The starting design is a 92-residue minibinder that rests two helices against its target, beta-glucoside kinase from Listeria.

Target sequence: MELLVFDFGGTSVKGGVFQTDKLVDTFSFPTPKTWTEMKALLKKEQDKRQTTYAFKGVAISAPGVVLNEEGIIDGISAIPYIHHFPIKQELIDLFELPVAMINDANAAGMAEALLGAAKGLKRVLFLILGTGVGGVFIQDGQLYVGKHGYAGEYGMIFLEGEKTFSDLGTVVRLVERYSEQTNEATENLSGEIIFERAKNGDQIAQDEIQKFYRTLALGIFNLQVAFDPDCIVLGGGISSRATFLDEIKAEMKAFLKEKEWEYFAPELRQCAFQNQANLIGAVEYFKSIQK

Starting design: EEKEVEIYIEFEKDGKKIKLRLEFKFDNEEDEEIAKEFKDKIERMAEYTSNDEEKLIRRIKNILINFLKQLSEDYKEEYEEEIKEALEKLSR

Co-folded model of the target and the binder:
Amino acid sequence: MELLVFDFGGTSVKGGVFQTDKLVDTFSFPTPKTWTEMKALLKKEQDKRQTTYAFKGVAISAPGVVLNEEGIIDGISAIPYIHHFPIKQELIDLFELPVAMINDANAAGMAEALLGAAKGLKRVLFLILGTGVGGVFIQDGQLYVGKHGYAGEYGMIFLEGEKTFSDLGTVVRLVERYSEQTNEATENLSGEIIFERAKNGDQIAQDEIQKFYRTLALGIFNLQVAFDPDCIVLGGGISSRATFLDEIKAEMKAFLKEKEWEYFAPELRQCAFQNQANLIGAVEYFKSIQK
Amino acid sequence: EEKEVEIYIEFEKDGKKIKLRLEFKFDNEEDEEIAKEFKDKIERMAEYTSNDEEKLIRRIKNILINFLKQLSEDYKEEYEEEIKEALEKLSR
């Protein structure tokens, strides 16, 4: 089965051809300003390849609240013109092929659950740690998206009064808190810099990193008891830090021991995919709804 | 010569008829095309979501927010207040 796949991003659209069991013939173009231009560019990529491949369908990863059955993308994103109209039908008309659409974070979770770090497991929770916190729960290869499509907004969970998991538990917020305490401009800082300073004795960096890991442990614990999954896969930029998985496992172990709650210990794993997760996940989603 | 795009929607909420009319004028084709695309979305969505008034209103508000975000900076500043007033009217 050959599929054309696109990942709609705010800066660029990425795509490729899924052939049997891997992505080939990958490409990208800058995200245009209008829906009319977007359709033209998408069709152009199909036309270039229509004599080389026999596409059976098109898989789309997109930002926002992607409602594949209704054929609409709700919400707001960096691509304003893809929302709140029957975009799926327009894409079906454009490509003259079946189309499936999935949210970008849900796509990444599908990739990890079916082909990546949690392959073979029945109940998988994917937690993505980016500029905000998000994720998805996958059971038996099927996404749980909820009544309104916003299941997986784990960053909205309150962890400290009315401060959310996203307010406290990201590298962006770690950098902001450190910047405020040191009066150093955020433009001169990064997570990597703060971790190195902590290693070299910077007490403010050490305290903020401890708060960061404690927040992650609390958020992960809440998800663990709410979903009781086989594993929780950790994605996002921070997860590529070589020691990150060991560091969060240590904080989780300490937290659980302090509470005498070791029975609830999660199985934590690092994501396997990086740049192609959304494309792979969109394809796997397309395949999952065929049957 | 200025290019004009009018957005008009009418629907019922709690037995009340809500009417919204917005008019935009642009001196370039790029902002005009953006406005025409969003006009089509708003008018089509007002027709599509008749059995869930709160969902319809939420989608229309989000289309207006997205429209404002897509405009060039000068027109974004020019129409921000009018769109804010429309959002408030839809929230009543």

The binder's first helix runs past the target's Thr34, Trp35, Tyr81 and Phe85. Its second crosses the target's Ile76, Pro80 and His84 and forms salt bridges with the target's Glu70 and Asp74. All structures and binding changes here come from computer prediction, with nothing measured in a lab. Each mutation is made in the binder, on the running best, and judged against it.

## Design 1

Q: Asn62, in the second helix, lies against the target's Ile76 and His84. What does Asn62→Gly do?

A: The design comes out far ahead in the prediction and becomes the running best. Gly62 only grazes His84, and binder residues 65 and 66 lose contact with Ile76. A gain despite these losses suggests that the asparagine crowds this spot.

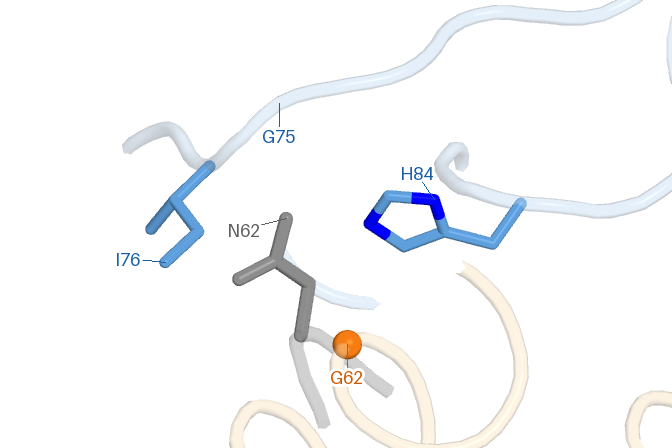
Asn62→Gly near the target's Ile76 and His84, with the old side chain gray, the new one orange and target residues blue. The close-ups each come from a single predicted structure, whose polar contacts are dashed; the discussion ignores those that don't recur across predictions.

## Design 2

Q: Lys41, in the first helix, touches the target's Tyr81 and Phe85 and hydrogen-bonds to the Tyr81 backbone. How does Lys41→Tyr fare?

A: It is predicted to bind far worse and is dropped. No reliable placement emerges. A rigid ring probably cannot copy lysine's way of lying along aromatic residues while reaching a backbone oxygen.

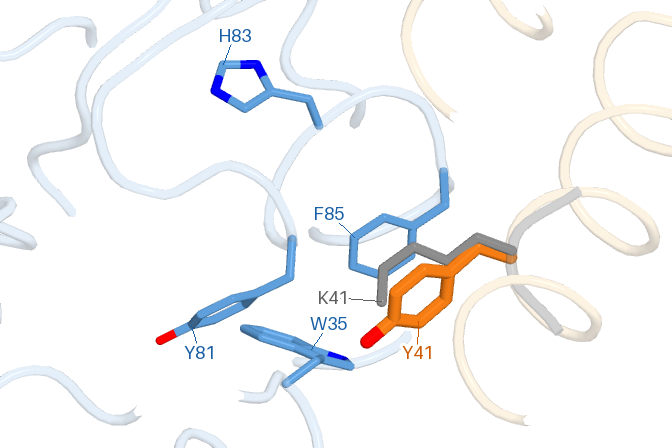
Lys41→Tyr beside the target's Trp35, Tyr81 and Phe85.

## Design 3

Q: Gly62 just brushes the target's His84. What follows from Gly62→Thr?

A: The result is far inferior by the score, with no trustworthy bound arrangement, so glycine stays. Both asparagine and threonine trail glycine, suggesting there is little room for a side chain.

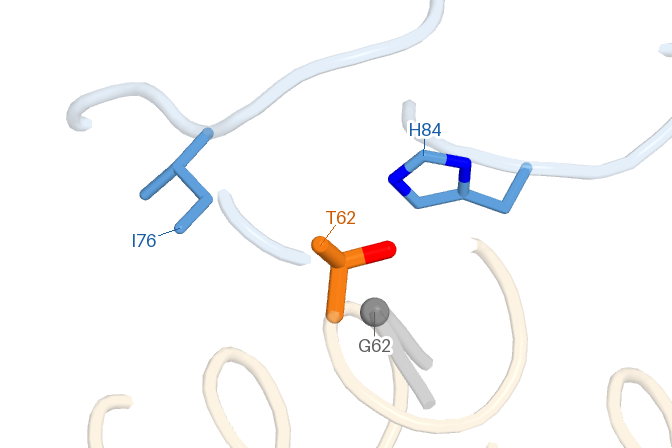
Gly62→Thr with the target's Ile76 and His84.

## Design 4

Q: Asn66, in the second helix, rests on the target's Pro80. How does Asn66→Asp compare?

A: It comes out behind in the prediction and is set aside. Asp66 still touches Pro80, so the contacts offer no explanation. A negative charge may be costly beside this nonpolar ring.

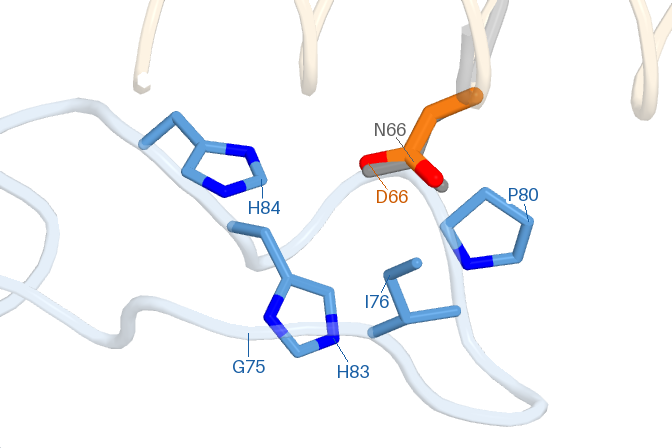
Asn66→Asp near the target's Ile76, Pro80 and His84.

## Design 5

Q: Arg59, in the second helix, forms salt bridges with the target's Glu70 and Asp74 and touches its Ile72 and His84. What about Arg59→Asn?

A: Predicted binding is about unchanged, and arginine stays. Asn59 touches and hydrogen-bonds to His84, while the binder's Asn66 gains contacts with the target's Gly75 backbone and Ile76. These may offset the lost salt bridges.

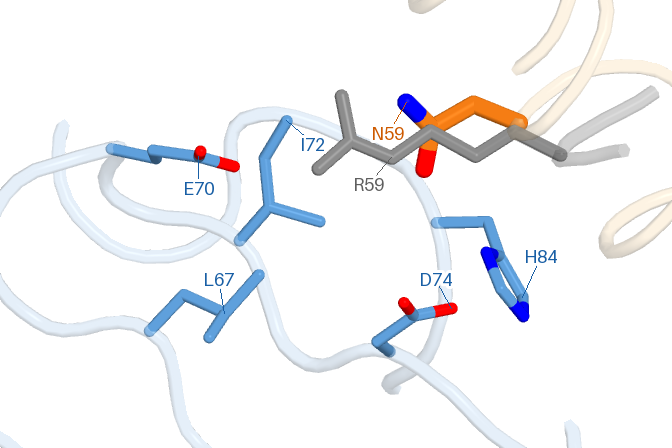
Arg59→Asn among the target's Glu70, Ile72, Asp74 and His84.

## Design 6

Q: The binder's Glu37 hydrogen-bonds to the target's Thr34, Trp35 and Thr36, Lys55 pairs with the target's Glu70, and Asn66 meets its Pro80. What does Glu37→Ile + Lys55→Ile + Asn66→Lys do?

A: This design is far inferior by the score and is discarded. Its position on the target is uncertain. Isoleucine side chains cannot make those polar bonds, but no single mutation can be blamed.

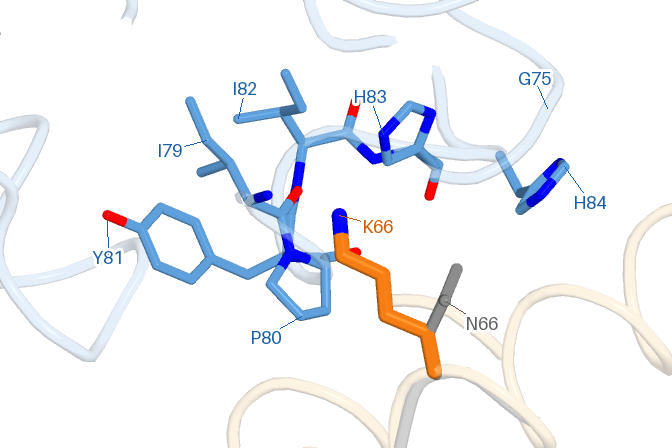
Asn66→Lys laid onto the earlier design's pose, near the target's Pro80, Tyr81 and His84.

## Design 7

Q: From the first helix, Glu37 bonds to the target's Thr34 and Thr36 and to the backbone of its Trp35 and Thr36. How does Glu37→Asp fare?

A: It is predicted to bind better and becomes the running best. Asp37 gives up the Thr34 hydrogen bond but keeps the others, and the binder's Arg59 gains one to the target's His84. The shorter acid may hold the same backbone with less flexibility to lose.

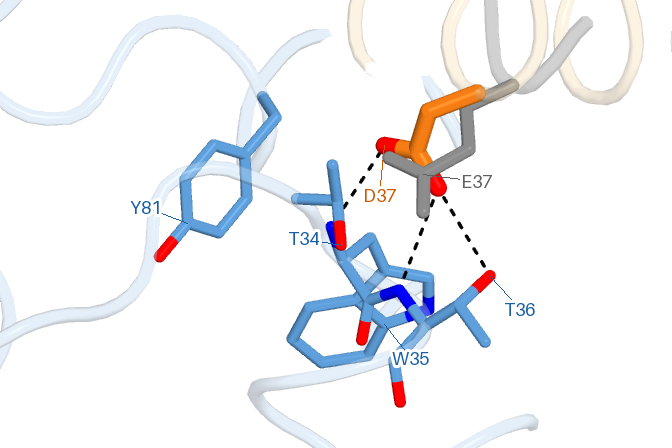
Glu37→Asp beside the target's Thr34, Trp35 and Thr36.

## Design 8

Q: Arg59 now bonds to the target's Glu70, Asp74 and His84 and touches its Ile72. What happens with Arg59→Tyr?

A: The prediction puts it far behind, and arginine remains. Tyr59 touches Ile72 and His84 without the polar bonds, and the binder's Asn66 leaves the target's Ile76. Since asparagine is tolerated without salt bridges, the ring's bulk or the lost His84 bond may be the problem.

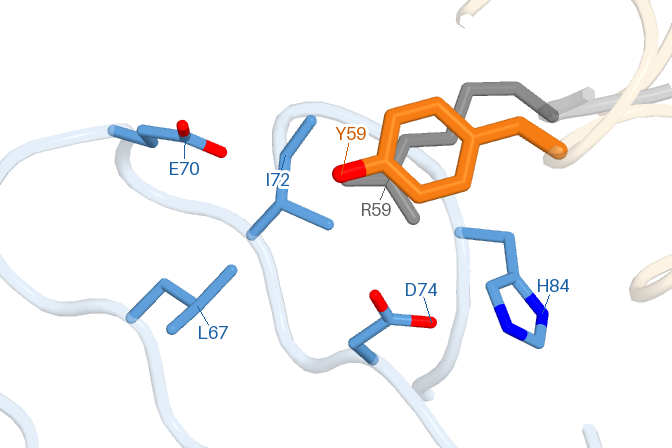
Arg59→Tyr among the target's Glu70, Ile72, Asp74 and His84.

## Design 9

Q: Phe38, in the first helix, lies on the target's Pro80 and Tyr81, while Glu33 and Ile65 skim the target's Thr34 and Ile76, respectively. How does Glu33→Lys + Phe38→Tyr + Ile65→Lys compare?

A: It is superior by the score, and all three mutations enter the running best. The binder's Lys33 settles against Thr34, and Lys65 makes no lasting contact. Tyr38 leaves Pro80 but stays on Tyr81 and hydrogen-bonds to its backbone. That bond plausibly helps, though the credit cannot be divided.

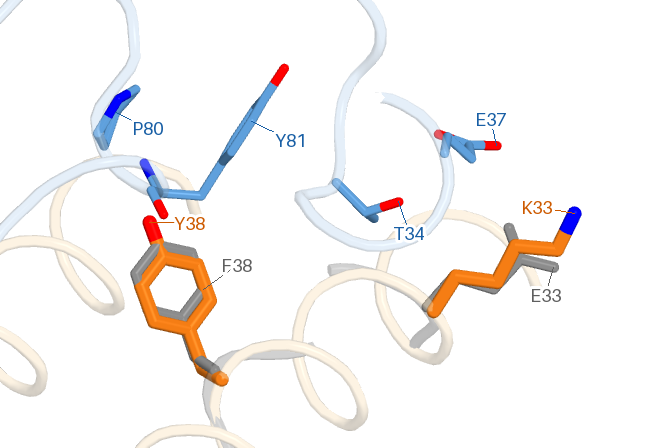
Phe38→Tyr and Glu33→Lys near the target's Thr34, Pro80 and Tyr81.

## Design 10

Q: The binder's Gln70 hydrogen-bonds to the target's Lys33 backbone and touches its Pro80, while Phe26 and Tyr75 make no steady target contact. What does Phe26→Leu + Gln70→Met + Tyr75→Ala do?

A: It is predicted to bind far worse, has no dependable placement, and is dropped. Methionine cannot replace the amide's hydrogen bond, and shrinking two aromatic residues might loosen the binder's fold. This design cannot separate those effects.

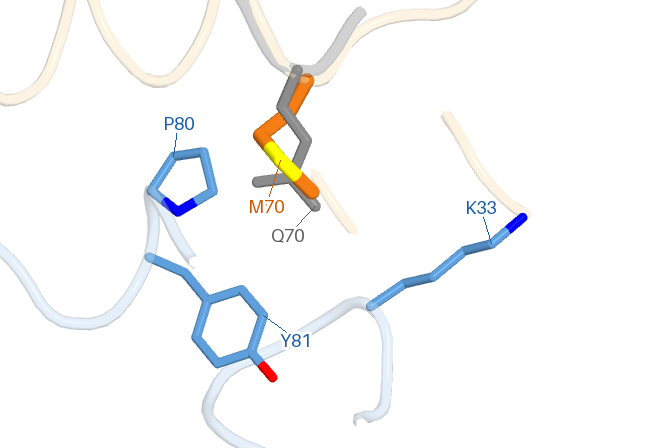
Gln70→Met with the target's Lys33, Pro80 and Tyr81.

## Design 11

Q: Met45, in the first helix, sits against the target's Phe85. How does Met45→Gln fare?

A: It is inferior by the score, so methionine stays. Gln45 trades the Phe85 contact for a hydrogen bond to the target's His84 backbone. Nonpolar packing seems to be worth more here.

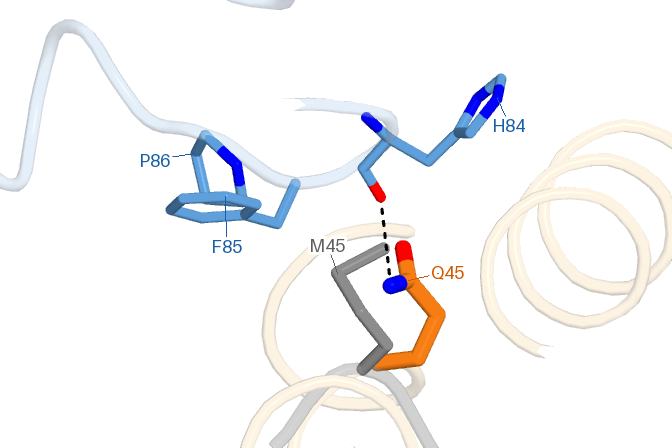
Met45→Gln beside the target's His84, Phe85 and Pro86.

## Design 12

Q: Arg44 pairs with the target's Glu90, Tyr48 sits in a loop with no steady target contact, and Arg59 bonds to the target's Glu70, Asp74 and His84. What follows from Arg44→Ala + Tyr48→Phe + Arg59→Tyr?

A: The design comes out behind in the prediction and is not kept. Ala44 touches the target's Pro86, Phe48 its Ile72 and Pro86, and Tyr59 its Ile72 and His84. This packing apparently does not repay the polar bonds of both arginines.

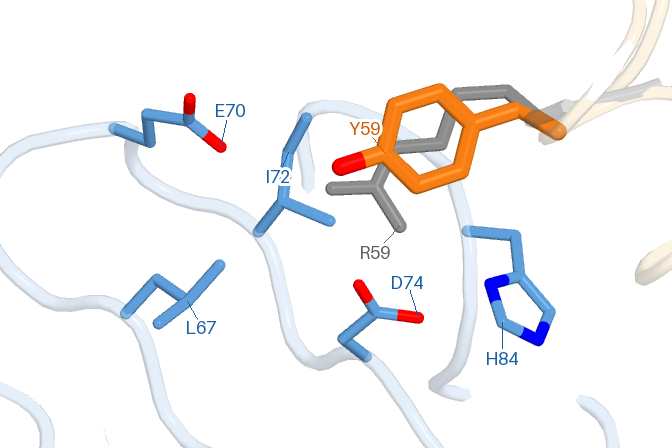
Arg59→Tyr, one of this design's mutations, near the target's Glu70, Asp74 and His84.

## Design 13

Q: Arg59 still bonds to the target's Glu70, Asp74 and His84. How does Arg59→Tyr alone fare in the present running best?

A: It is far inferior by the score and is dropped. Tyr59 hydrogen-bonds to Glu70, but the salt bridges and His84 bond go, and the binder's Asn66 again leaves the target's Ile76. The smaller loss in Design 12 suggests that its other two mutations together soften the cost.

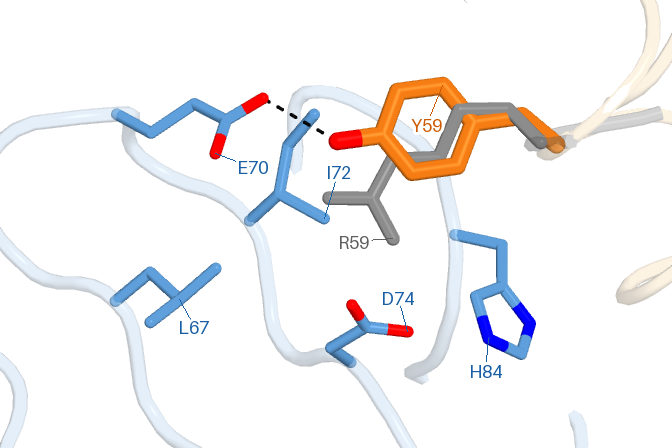
Arg59→Tyr with the target's Glu70, Ile72, Asp74 and His84.

## Design 14

Q: Gln70, in the second helix, reaches the target's Lys33 backbone and Pro80. What does Gln70→Met do alone?

A: It is predicted to bind far worse, and glutamine stays. Met70 keeps the Pro80 contact but loses the hydrogen bond, which therefore seems important. This mutation could account for much of the loss in Design 10.

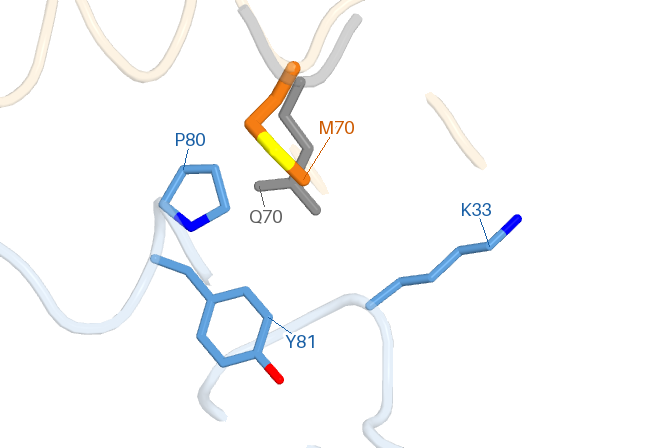
Gln70→Met near the target's Lys33 and Pro80.

## Design 15

Q: The loop residue Tyr48 has no lasting contact with the target. What about Tyr48→Phe alone?

A: It is about level by the score, so tyrosine stays. Phe48 touches the target's Pro86, a contact that seems to add little.

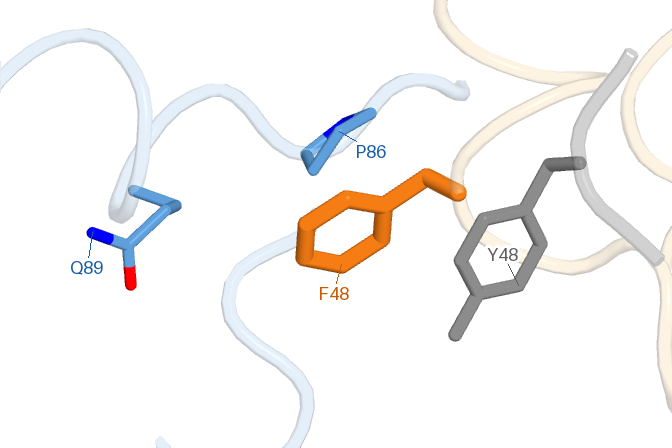
Tyr48→Phe beside the target's Pro86 and Gln89.

## What the target wants

Design 9 is the overall best, carrying Glu33→Lys + Glu37→Asp + Phe38→Tyr + Asn62→Gly + Ile65→Lys. It has a confidently modelled interface and is predicted to bind far better than the start.

Final design: EEKEVEIYIEFEKDGKKIKLRLEFKFDNEEDEKIAKDYKDKIERMAEYTSNDEEKLIRRIKGILKNFLKQLSEDYKEEYEEEIKEALEKLSR

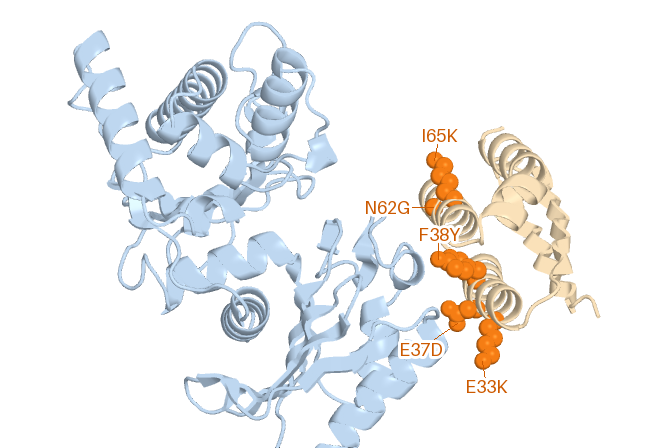
The final complex, with the target pale blue, the binder pale orange and the side chains that differ from the start as orange spheres.

The predictions favor glycine at binder position 62, facing the target's His84, and hydrogen bonds to the target's backbone: a short acid at 37 for Trp35 and Thr36, and glutamine at 70 for Lys33. Around the target's Tyr81 and Phe85, they favor flexible lysine at 41 and nonpolar methionine at 45. Tyrosine at 38 also fits, though it is tested only in combination.

At binder position 59, arginine suits the target's Glu70, Asp74 and His84, and asparagine does about as well where tried. Neutral asparagine at 66 suits the target's Pro80. The predictions argue against rings at 41 or 59, threonine or asparagine at 62, glutamine at 45, aspartate at 66 and methionine at 70.